The target, from the Bacillales replicative DNA helicase loader DnaB: MLNLLNDPDFMQKCETVSPLDMVKYLTGGNIRGLEKIALGALANRKQLPPNVVNVLIVYFFSTFANKVYDRNDLARLYDYWASNHVYSFGKAQEMTAEDIEKVLAGLK

The starting binder, a nanobody: EVQLVESGGGLVQPGGSLTLSCAASGFTLSNNATAWYRQAPGKKRELVAGIFVSGHALYMDSVKGRFTISRDNAKNSVYLQMNSLRAEDTAVYYCATYKGYVAITFSESDVALWGQGTLVTVSS

In silico complex, binder last:
Amino acid sequence: MLNLLNDPDFMQKCETVSPLDMVKYLTGGNIRGLEKIALGALANRKQLPPNVVNVLIVYFFSTFANKVYDRNDLARLYDYWASNHVYSFGKAQEMTAEDIEKVLAGLK
Amino acid sequence: EVQLVESGGGLVQPGGSLTLSCAASGFTLSNNATAWYRQAPGKKRELVAGIFVSGHALYMDSVKGRFTISRDNAKNSVYLQMNSLRAEDTAVYYCATYKGYVAITFSESDVALWGQGTLVTVSS
């Protein structure tokens, strides 16, 4: 099965691109105020490496771009990954195998 | 009315090239991920290539390096450039769009809209 996170060119983008630019890339530039608020909640969090944060962003916004979601859900997911020591791209990739809606339901 | 219309199929010799087109009407194609599938006689329909809203493209290994998917937003169309064609590329090719902006993978179960297909025959 073709998976964006297994593509070497996309993996390199995760290493270099800011969180905001990653969301712009994924949505073709179609960013609502809600995305900026959700990303703003991560601004003071420094536990996860930048490439892992970008995997988190792909995982979240692949489902929730153009949908209504709780503005705190991205931060909840961040803290969940941090508590599970998700400090490498490979570990982050493994975390994306779980159904995000089930994961979020368990955190509320 | 929303539809996808494929064109460009035909008979071609091994080693030849074809360009398939998929024109969308009734909606803006660039707001959705789009893919090409193919179905050879007696086989399951299989993904060939996909392009995300971002413009990032993924290919099945069997076509990587020979096929290129592209999108022209001004023409509201997606293309499949097929080079170095082989007999095993003979199939009906379908254009498909997905709901929403972003996906990590291309899954047939998530397809929202299919075209009618265009036949590609690679034969001497």

The site combined the target's N-terminal stretch, M1 to F10, with helical residues Y25, V58 and S62 and loop residue N66. The binder's CDR2 lay against the N-terminal stretch and target Y25, while CDR3 paired its backbone with target L4 and reached the remainder. Numbering is sequential along each chain, and all substitutions are in the binder. Every structure and binding effect described here was predicted by computer rather than measured in a laboratory.

## Trial 1: Y59W

Y59W was predicted to be very harmful. Binder Y59, in CDR2, had only grazed target L2, yet with tryptophan the nanobody had no reliable placement. So faint a contact did not explain so large a loss.

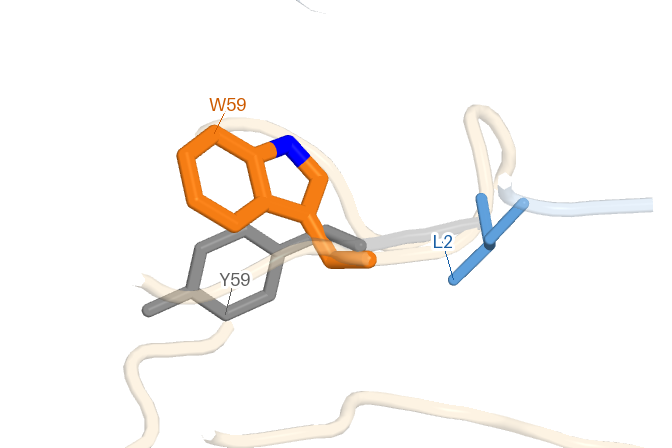
Y59W overlaid on the parent pose near target L2, with the old side chain gray, the new one orange and the target's residues blue. Each close-up shows one of several predicted models, with close polar atoms joined by dashes; the text follows the consensus of the predictions, so the two can differ.

## Trial 2: L58F

With L58F, computed binding went down sharply. The leucine had rested against target L2, N3, L4 and D7, and the variant could not be positioned with confidence. A larger, rigid ring may have fitted this stretch poorly.

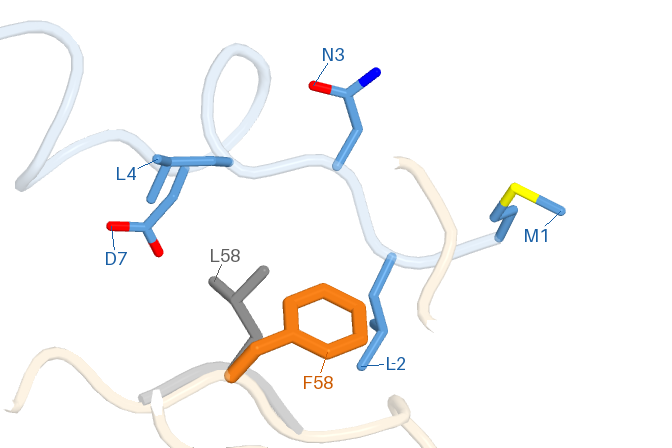
L58F overlaid on the parent pose, with target M1 to L4 and D7.

## Trial 3: F106R

F106R underperformed badly in silico. This CDR3 phenylalanine had only brushed target L2, but no clear binding mode emerged with arginine. Perhaps the ring supported the loop's own shape, something the target contacts could not establish.

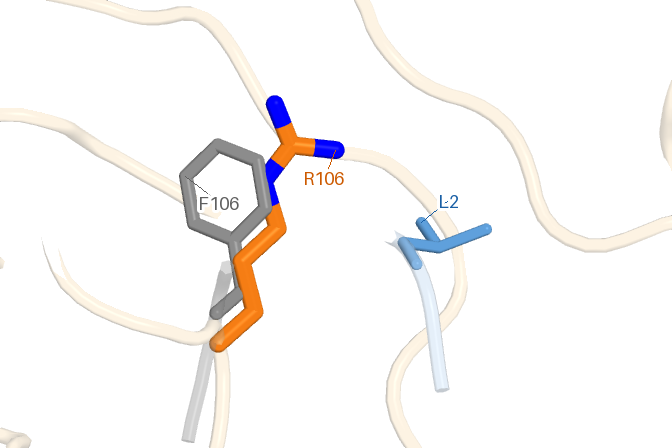
F106R overlaid on the parent pose beside target L2.

## Trial 4: V102Y, T105W and F106D

Together, V102Y, T105W and F106D were predicted to diminish binding greatly. Binder V102 had met target S62, T105 had lain along target M1 to N3, and F106 had skimmed target L2. No dependable complex formed in the model. Added bulk or the new charge could have been responsible.

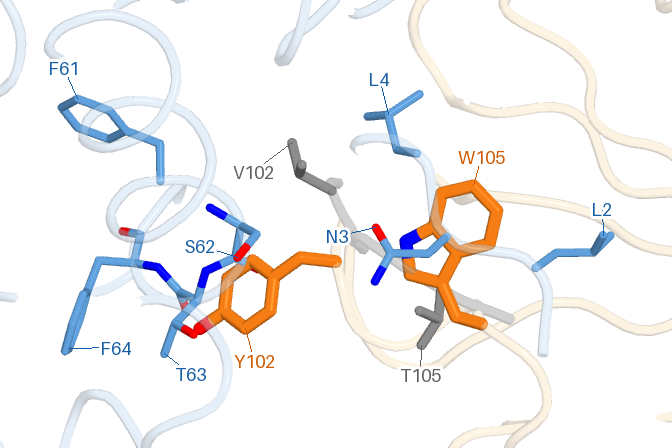
V102Y and T105W overlaid on the parent pose, with target L2 to L4 and F61 to F64.

## Trial 5: S54T

S54T sent computed binding steeply down. The serine had sat against target Y25, and with threonine the binder's position became uncertain. Threonine keeps the hydroxyl but adds a methyl group close to the backbone, so that branch may have been hard to accommodate.

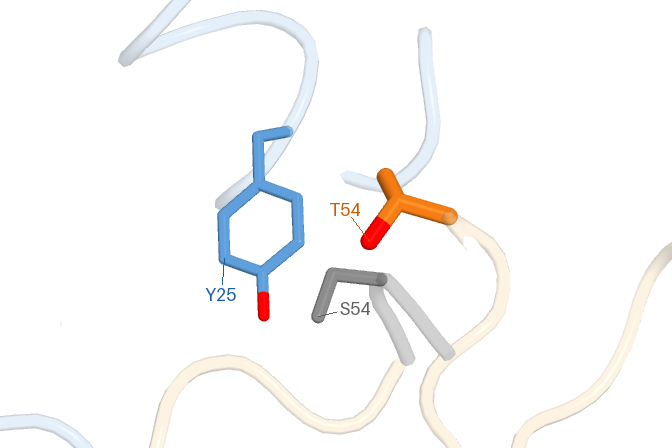
S54T beside target Y25.

## Trial 6: S54V

S54V was predicted to be harmful, though less so than S54T. Serine's contact with target Y25 again gave way to an unresolved complex. Valine and threonine both branch at the beta carbon, which suggested a problem of shape more than polarity.

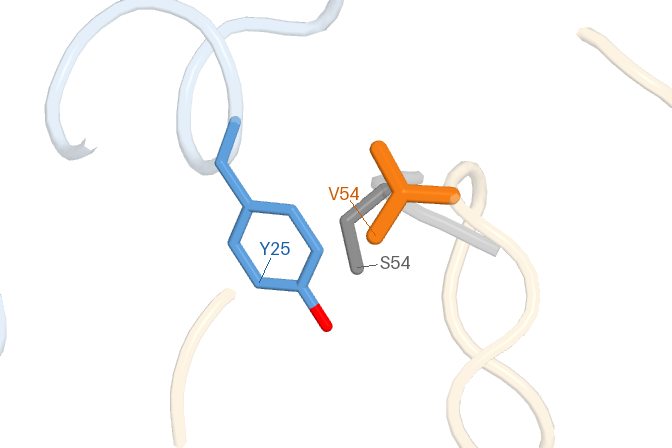
S54V beside target Y25.

## Trial 7: V53T

V53T underperformed the parent sequence in silico. The valine had made glancing contact with target L26, T27 and G28, and the variant had no trustworthy placement. Since threonine is nearly the same shape, its added polarity was a plausible cause.

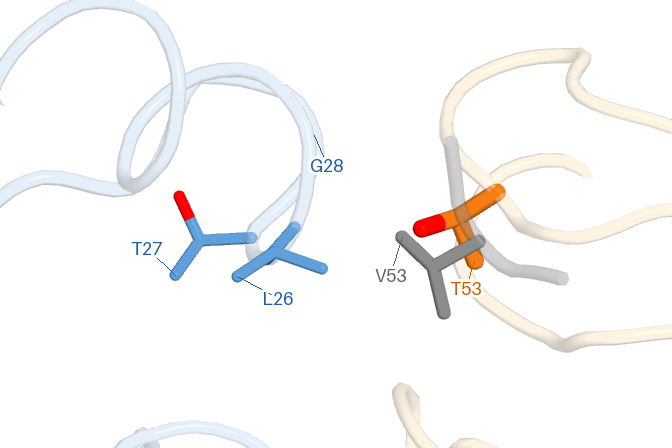
V53T near target L26, T27 and G28.

## Trial 8: V53P

Computed binding went down with V53P. In place of valine's light contact with target L26 to G28, no settled arrangement appeared. Proline restricts the backbone and removes its amide hydrogen, which may have distorted CDR2. The starting design remained the parent sequence.

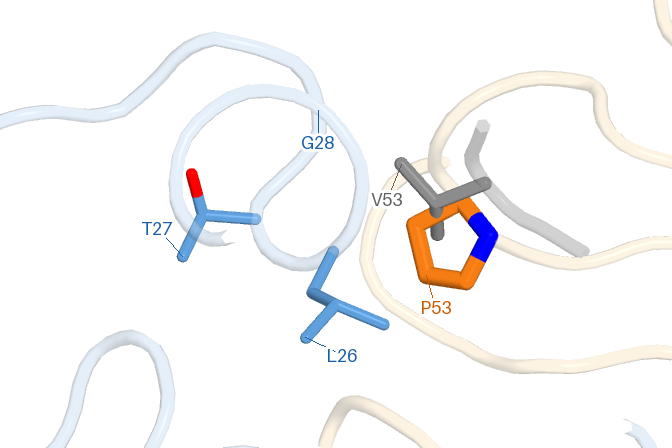
V53P near target L26, T27 and G28.

## Trial 9: S54N, Y101R and V102I

The combination of S54N, Y101R and V102I was predicted to boost binding, and all three entered the parent sequence. Binder Y101 had leaned on target N66. Arginine instead formed a salt bridge with target E35, hydrogen-bonded to the backbone of N30 and lay against R32, despite their like charges.

Isoleucine at 102 kept valine's contact with target S62 and, being one carbon larger, also reached T27 and F61. Binder N54 stayed against target Y25 and added a hydrogen bond to its backbone, while binder T105 lost target L2. The richer CDR3 contacts offered a likely explanation, but this trial isolated no single substitution.

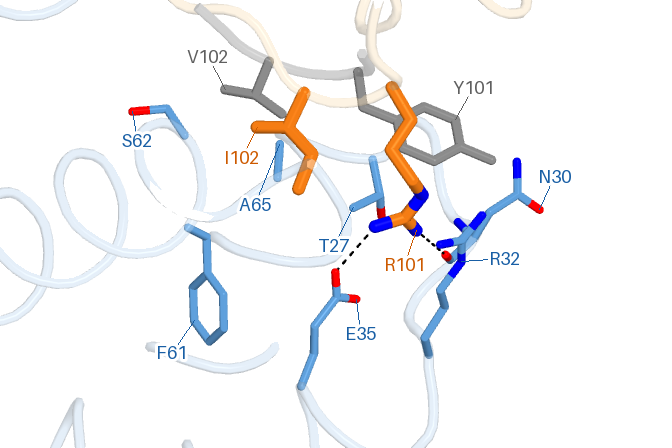
Y101R and V102I among target T27, N30, R32, E35, F61 and S62.

## Trial 10: H56Y, G100R and R101Y

H56Y, G100R and R101Y were jointly predicted to be very harmful. Binder H56 had hydrogen-bonded to target D7 and Y25 while touching L4 and F10. Binder G100 had skirted target N66, and R101 had paired with target E35. The variant lacked a credible binding mode, possibly because both polar anchors were replaced at once.

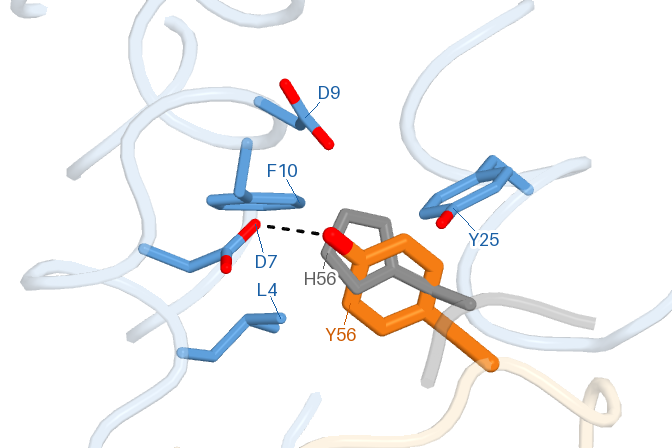
H56Y among target L4, D7, D9, F10 and Y25.

## Trial 11: R101Y

R101Y alone drove computed binding far down. Tyrosine could not reproduce the salt bridge to target E35, and the complex became ill-defined. The starting design had accommodated tyrosine, but alongside binder N54 and I102 the arginine appeared crucial.

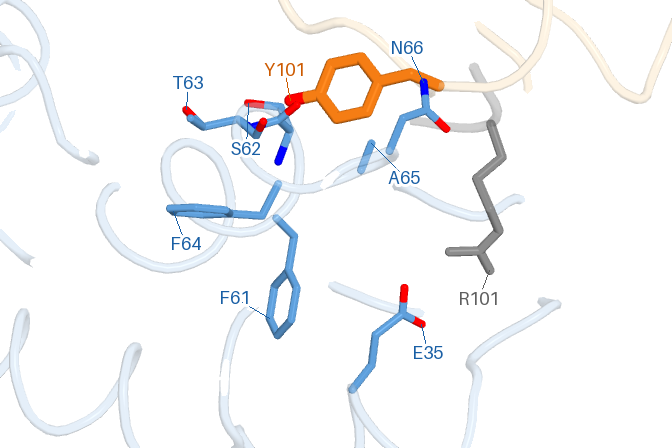
R101Y overlaid on the parent pose, with target E35 and F61 to N66.

## Trial 12: G100L

G100L outperformed the parent sequence in silico and was carried forward. Both glycine and leucine scarcely reached target N66, so the contacts did not account for the gain. Replacing a flexible glycine may have steadied CDR3.

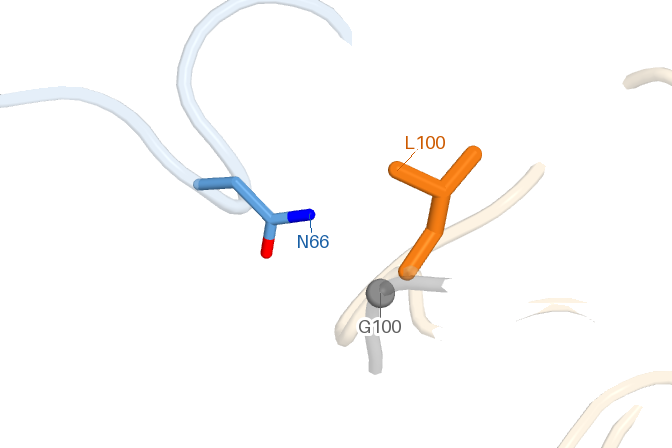
G100L beside target N66.

## Trial 13: N54S

N54S, a return to the starting residue, was predicted to be helpful and joined the parent sequence. Serine stayed against target Y25 but gave up the hydrogen bond to its backbone. Binder V53 settled onto target T27 and binder L100 onto target N66, while binder I104 lost target L5. The smaller side chain may have let the loops seat better, outweighing the lost bond.

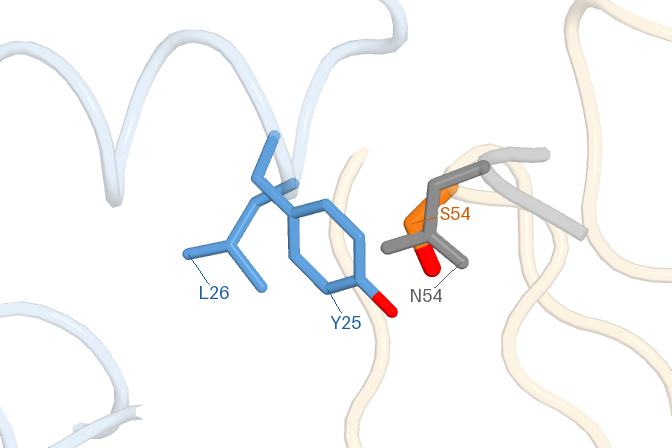
N54S beside target Y25 and L26.

## Trial 14: F52M, Y59I and I102F

With F52M, Y59I and I102F, computed binding fell greatly. Binder M52 still met target L4, and F102 kept isoleucine's contacts with target L26, T27, F61 and S62. Position 59 lost its faint touch on target L2, binder V53 left target T27, and binder L58 gained target L4. These modest shifts did not explain the size of the drop.

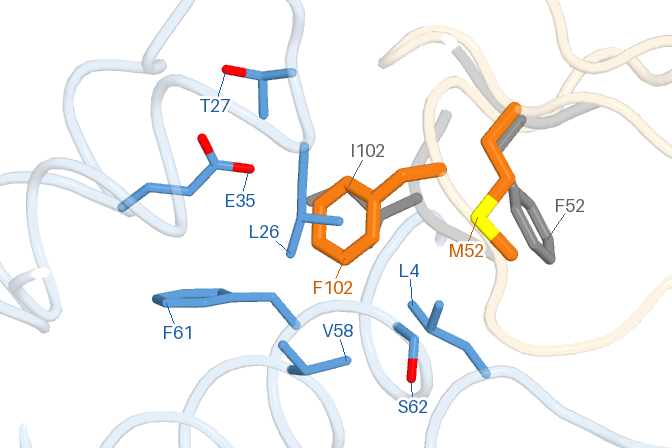
I102F and F52M with target L4, L26, T27, F61 and S62.

## Trial 15: Y59R, I102M and T105I

The variant carrying Y59R, I102M and T105I underperformed severely in silico. Methionine at 102 retained target L26, T27 and F61 but lost S62, and binder K99 and L100 lost their hold on target N66. Position 59 remained marginal. Binder I105 added target M1 to its N3 contact, and binder F106 gained packing and a backbone hydrogen bond with target L2. Gains at the N-terminus apparently could not offset the changes elsewhere.

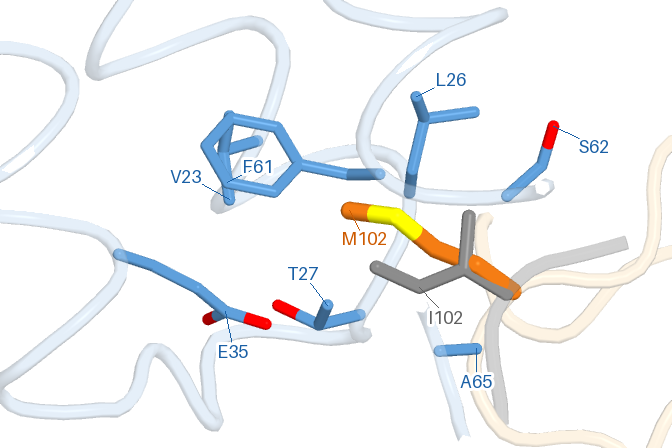
I102M among target L26, T27, F61 and S62.

## Trial 16: S54F, L58W and K99R

S54F, L58W and K99R together were predicted to diminish binding sharply. Binder F54 spread beyond target Y25 to L4 and L26, whereas W58 kept target L2 but lost N3 and D7. Position 99 lost its backbone hydrogen bond to target N66.

Elsewhere, binder H56 lost its bond to target Y25 and binder M60 left target L2, although binder I104 and T105 gained target V58 and L2, respectively. The bulky rings may have displaced CDR2.

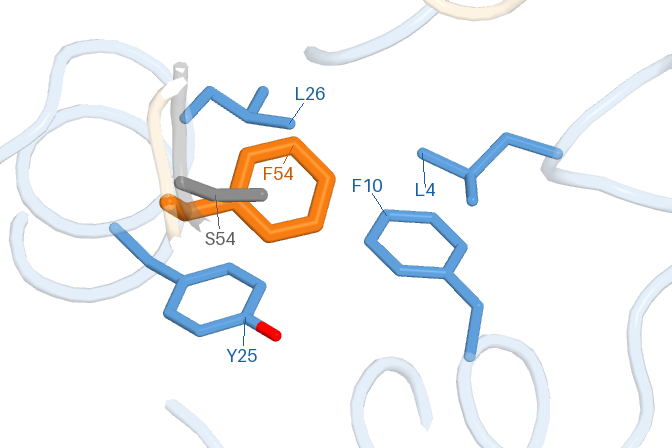
S54F among target L4, F10, Y25 and L26.

## Trial 17: H56M, L58Y and I104V

Computed binding went far down with H56M, L58Y and I104V, and no convincing complex remained. Methionine could not supply histidine's hydrogen bonds to target D7 and Y25. Tyrosine added bulk where leucine had met target L2, N3 and D7, and valine shortened a side chain that had touched target L4 and S62. Any of these could have contributed.

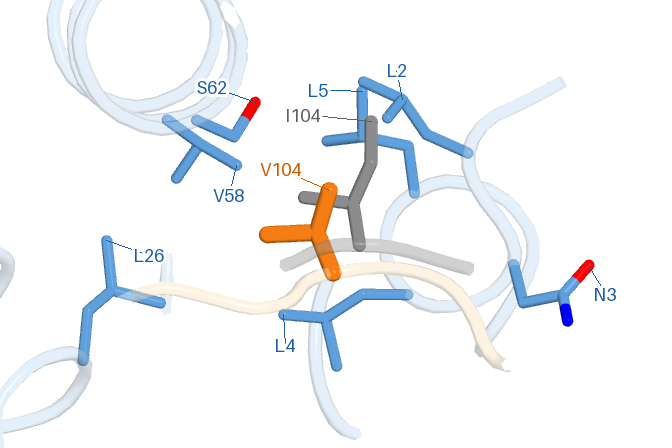
I104V with target L2 to L5, L26, V58 and S62.

## Trial 18: S54G, Y59F and R101I

As a set, S54G, Y59F and R101I were predicted to be highly harmful. Binder I101 touched target T27 in place of arginine's N30, R32 and E35. Binder G54 traded target Y25 for a backbone hydrogen bond with L26, and position 59 stayed peripheral. Binder H56, L58 and I104 gained packing, but K99 lost its bond to target N66. Losing arginine was a likely contributor, given trial 11.

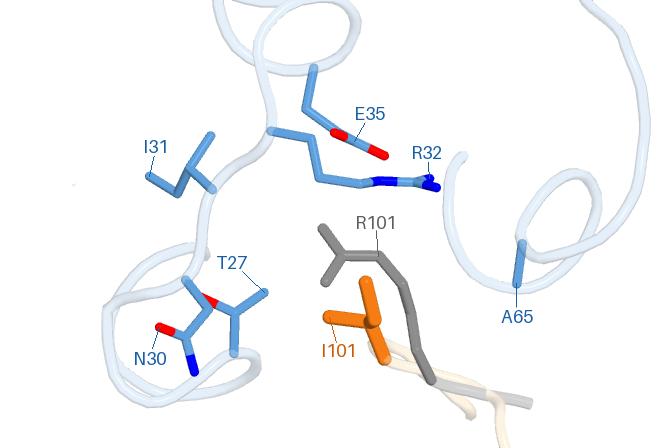
R101I among target T27, N30, R32 and E35.

## Trial 19: H56F, R101D and T105L

H56F, R101D and T105L in combination underperformed greatly in silico, leaving the binder's placement in doubt. Phenylalanine lacked the ring nitrogens for bonding to target D7 and Y25, and aspartate could have repelled target E35. Leucine replaced a threonine that had rested on target N3. Their separate effects were unknown.

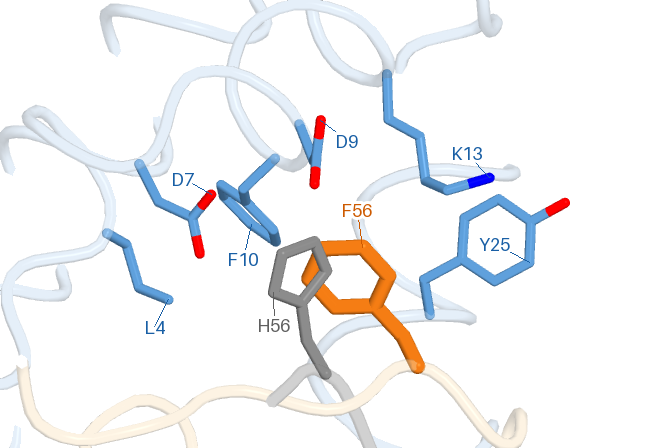
H56F among target L4, D7, D9, F10 and Y25.

## The overall best

The best design came from trial 13. It differed from the start by G100L, Y101R and V102I, far outperformed it in silico, and had a confidently predicted interface.

Its sequence: EVQLVESGGGLVQPGGSLTLSCAASGFTLSNNATAWYRQAPGKKRELVAGIFVSGHALYMDSVKGRFTISRDNAKNSVYLQMNSLRAEDTAVYYCATYKLRIAITFSESDVALWGQGTLVTVSS

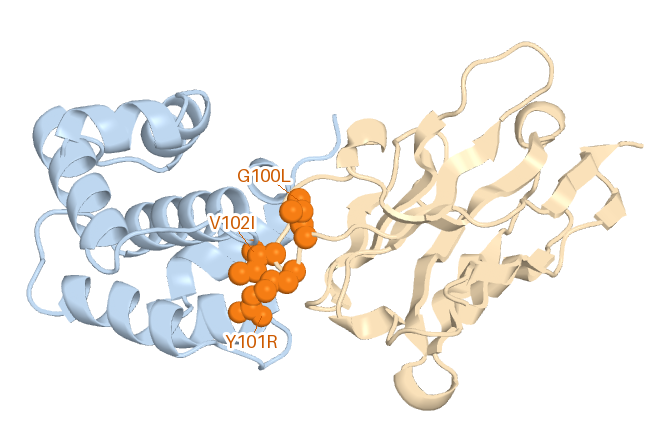
The final complex, with the target pale blue, the binder pale orange and the side chains changed from the start as orange spheres.

## What the target favored

In CDR3, the predictions favored arginine at 101, long and positive enough to reach target E35 and the backbone of N30. Leucine was preferred to glycine at 100. The best design also placed isoleucine at 102 against target L26, T27, F61 and S62, with backbone hydrogen bonds from binder K99 to target N66 and from binder I104 to target L4, though none of these was tested alone.

In CDR2, they favored a small, unbranched serine at 54 against target Y25, a nonpolar valine at 53, and leucine at 58 along the target's N-terminal stretch. Histidine at 56 bridged target D7 and Y25, and every combination replacing it fared far worse.

The predictions argued against beta branching at 54, threonine or proline at 53, aromatic rings at 58, and giving up the positive charge at 101. They also favored keeping binder Y59 and F106, which were costly to replace despite hardly meeting the target.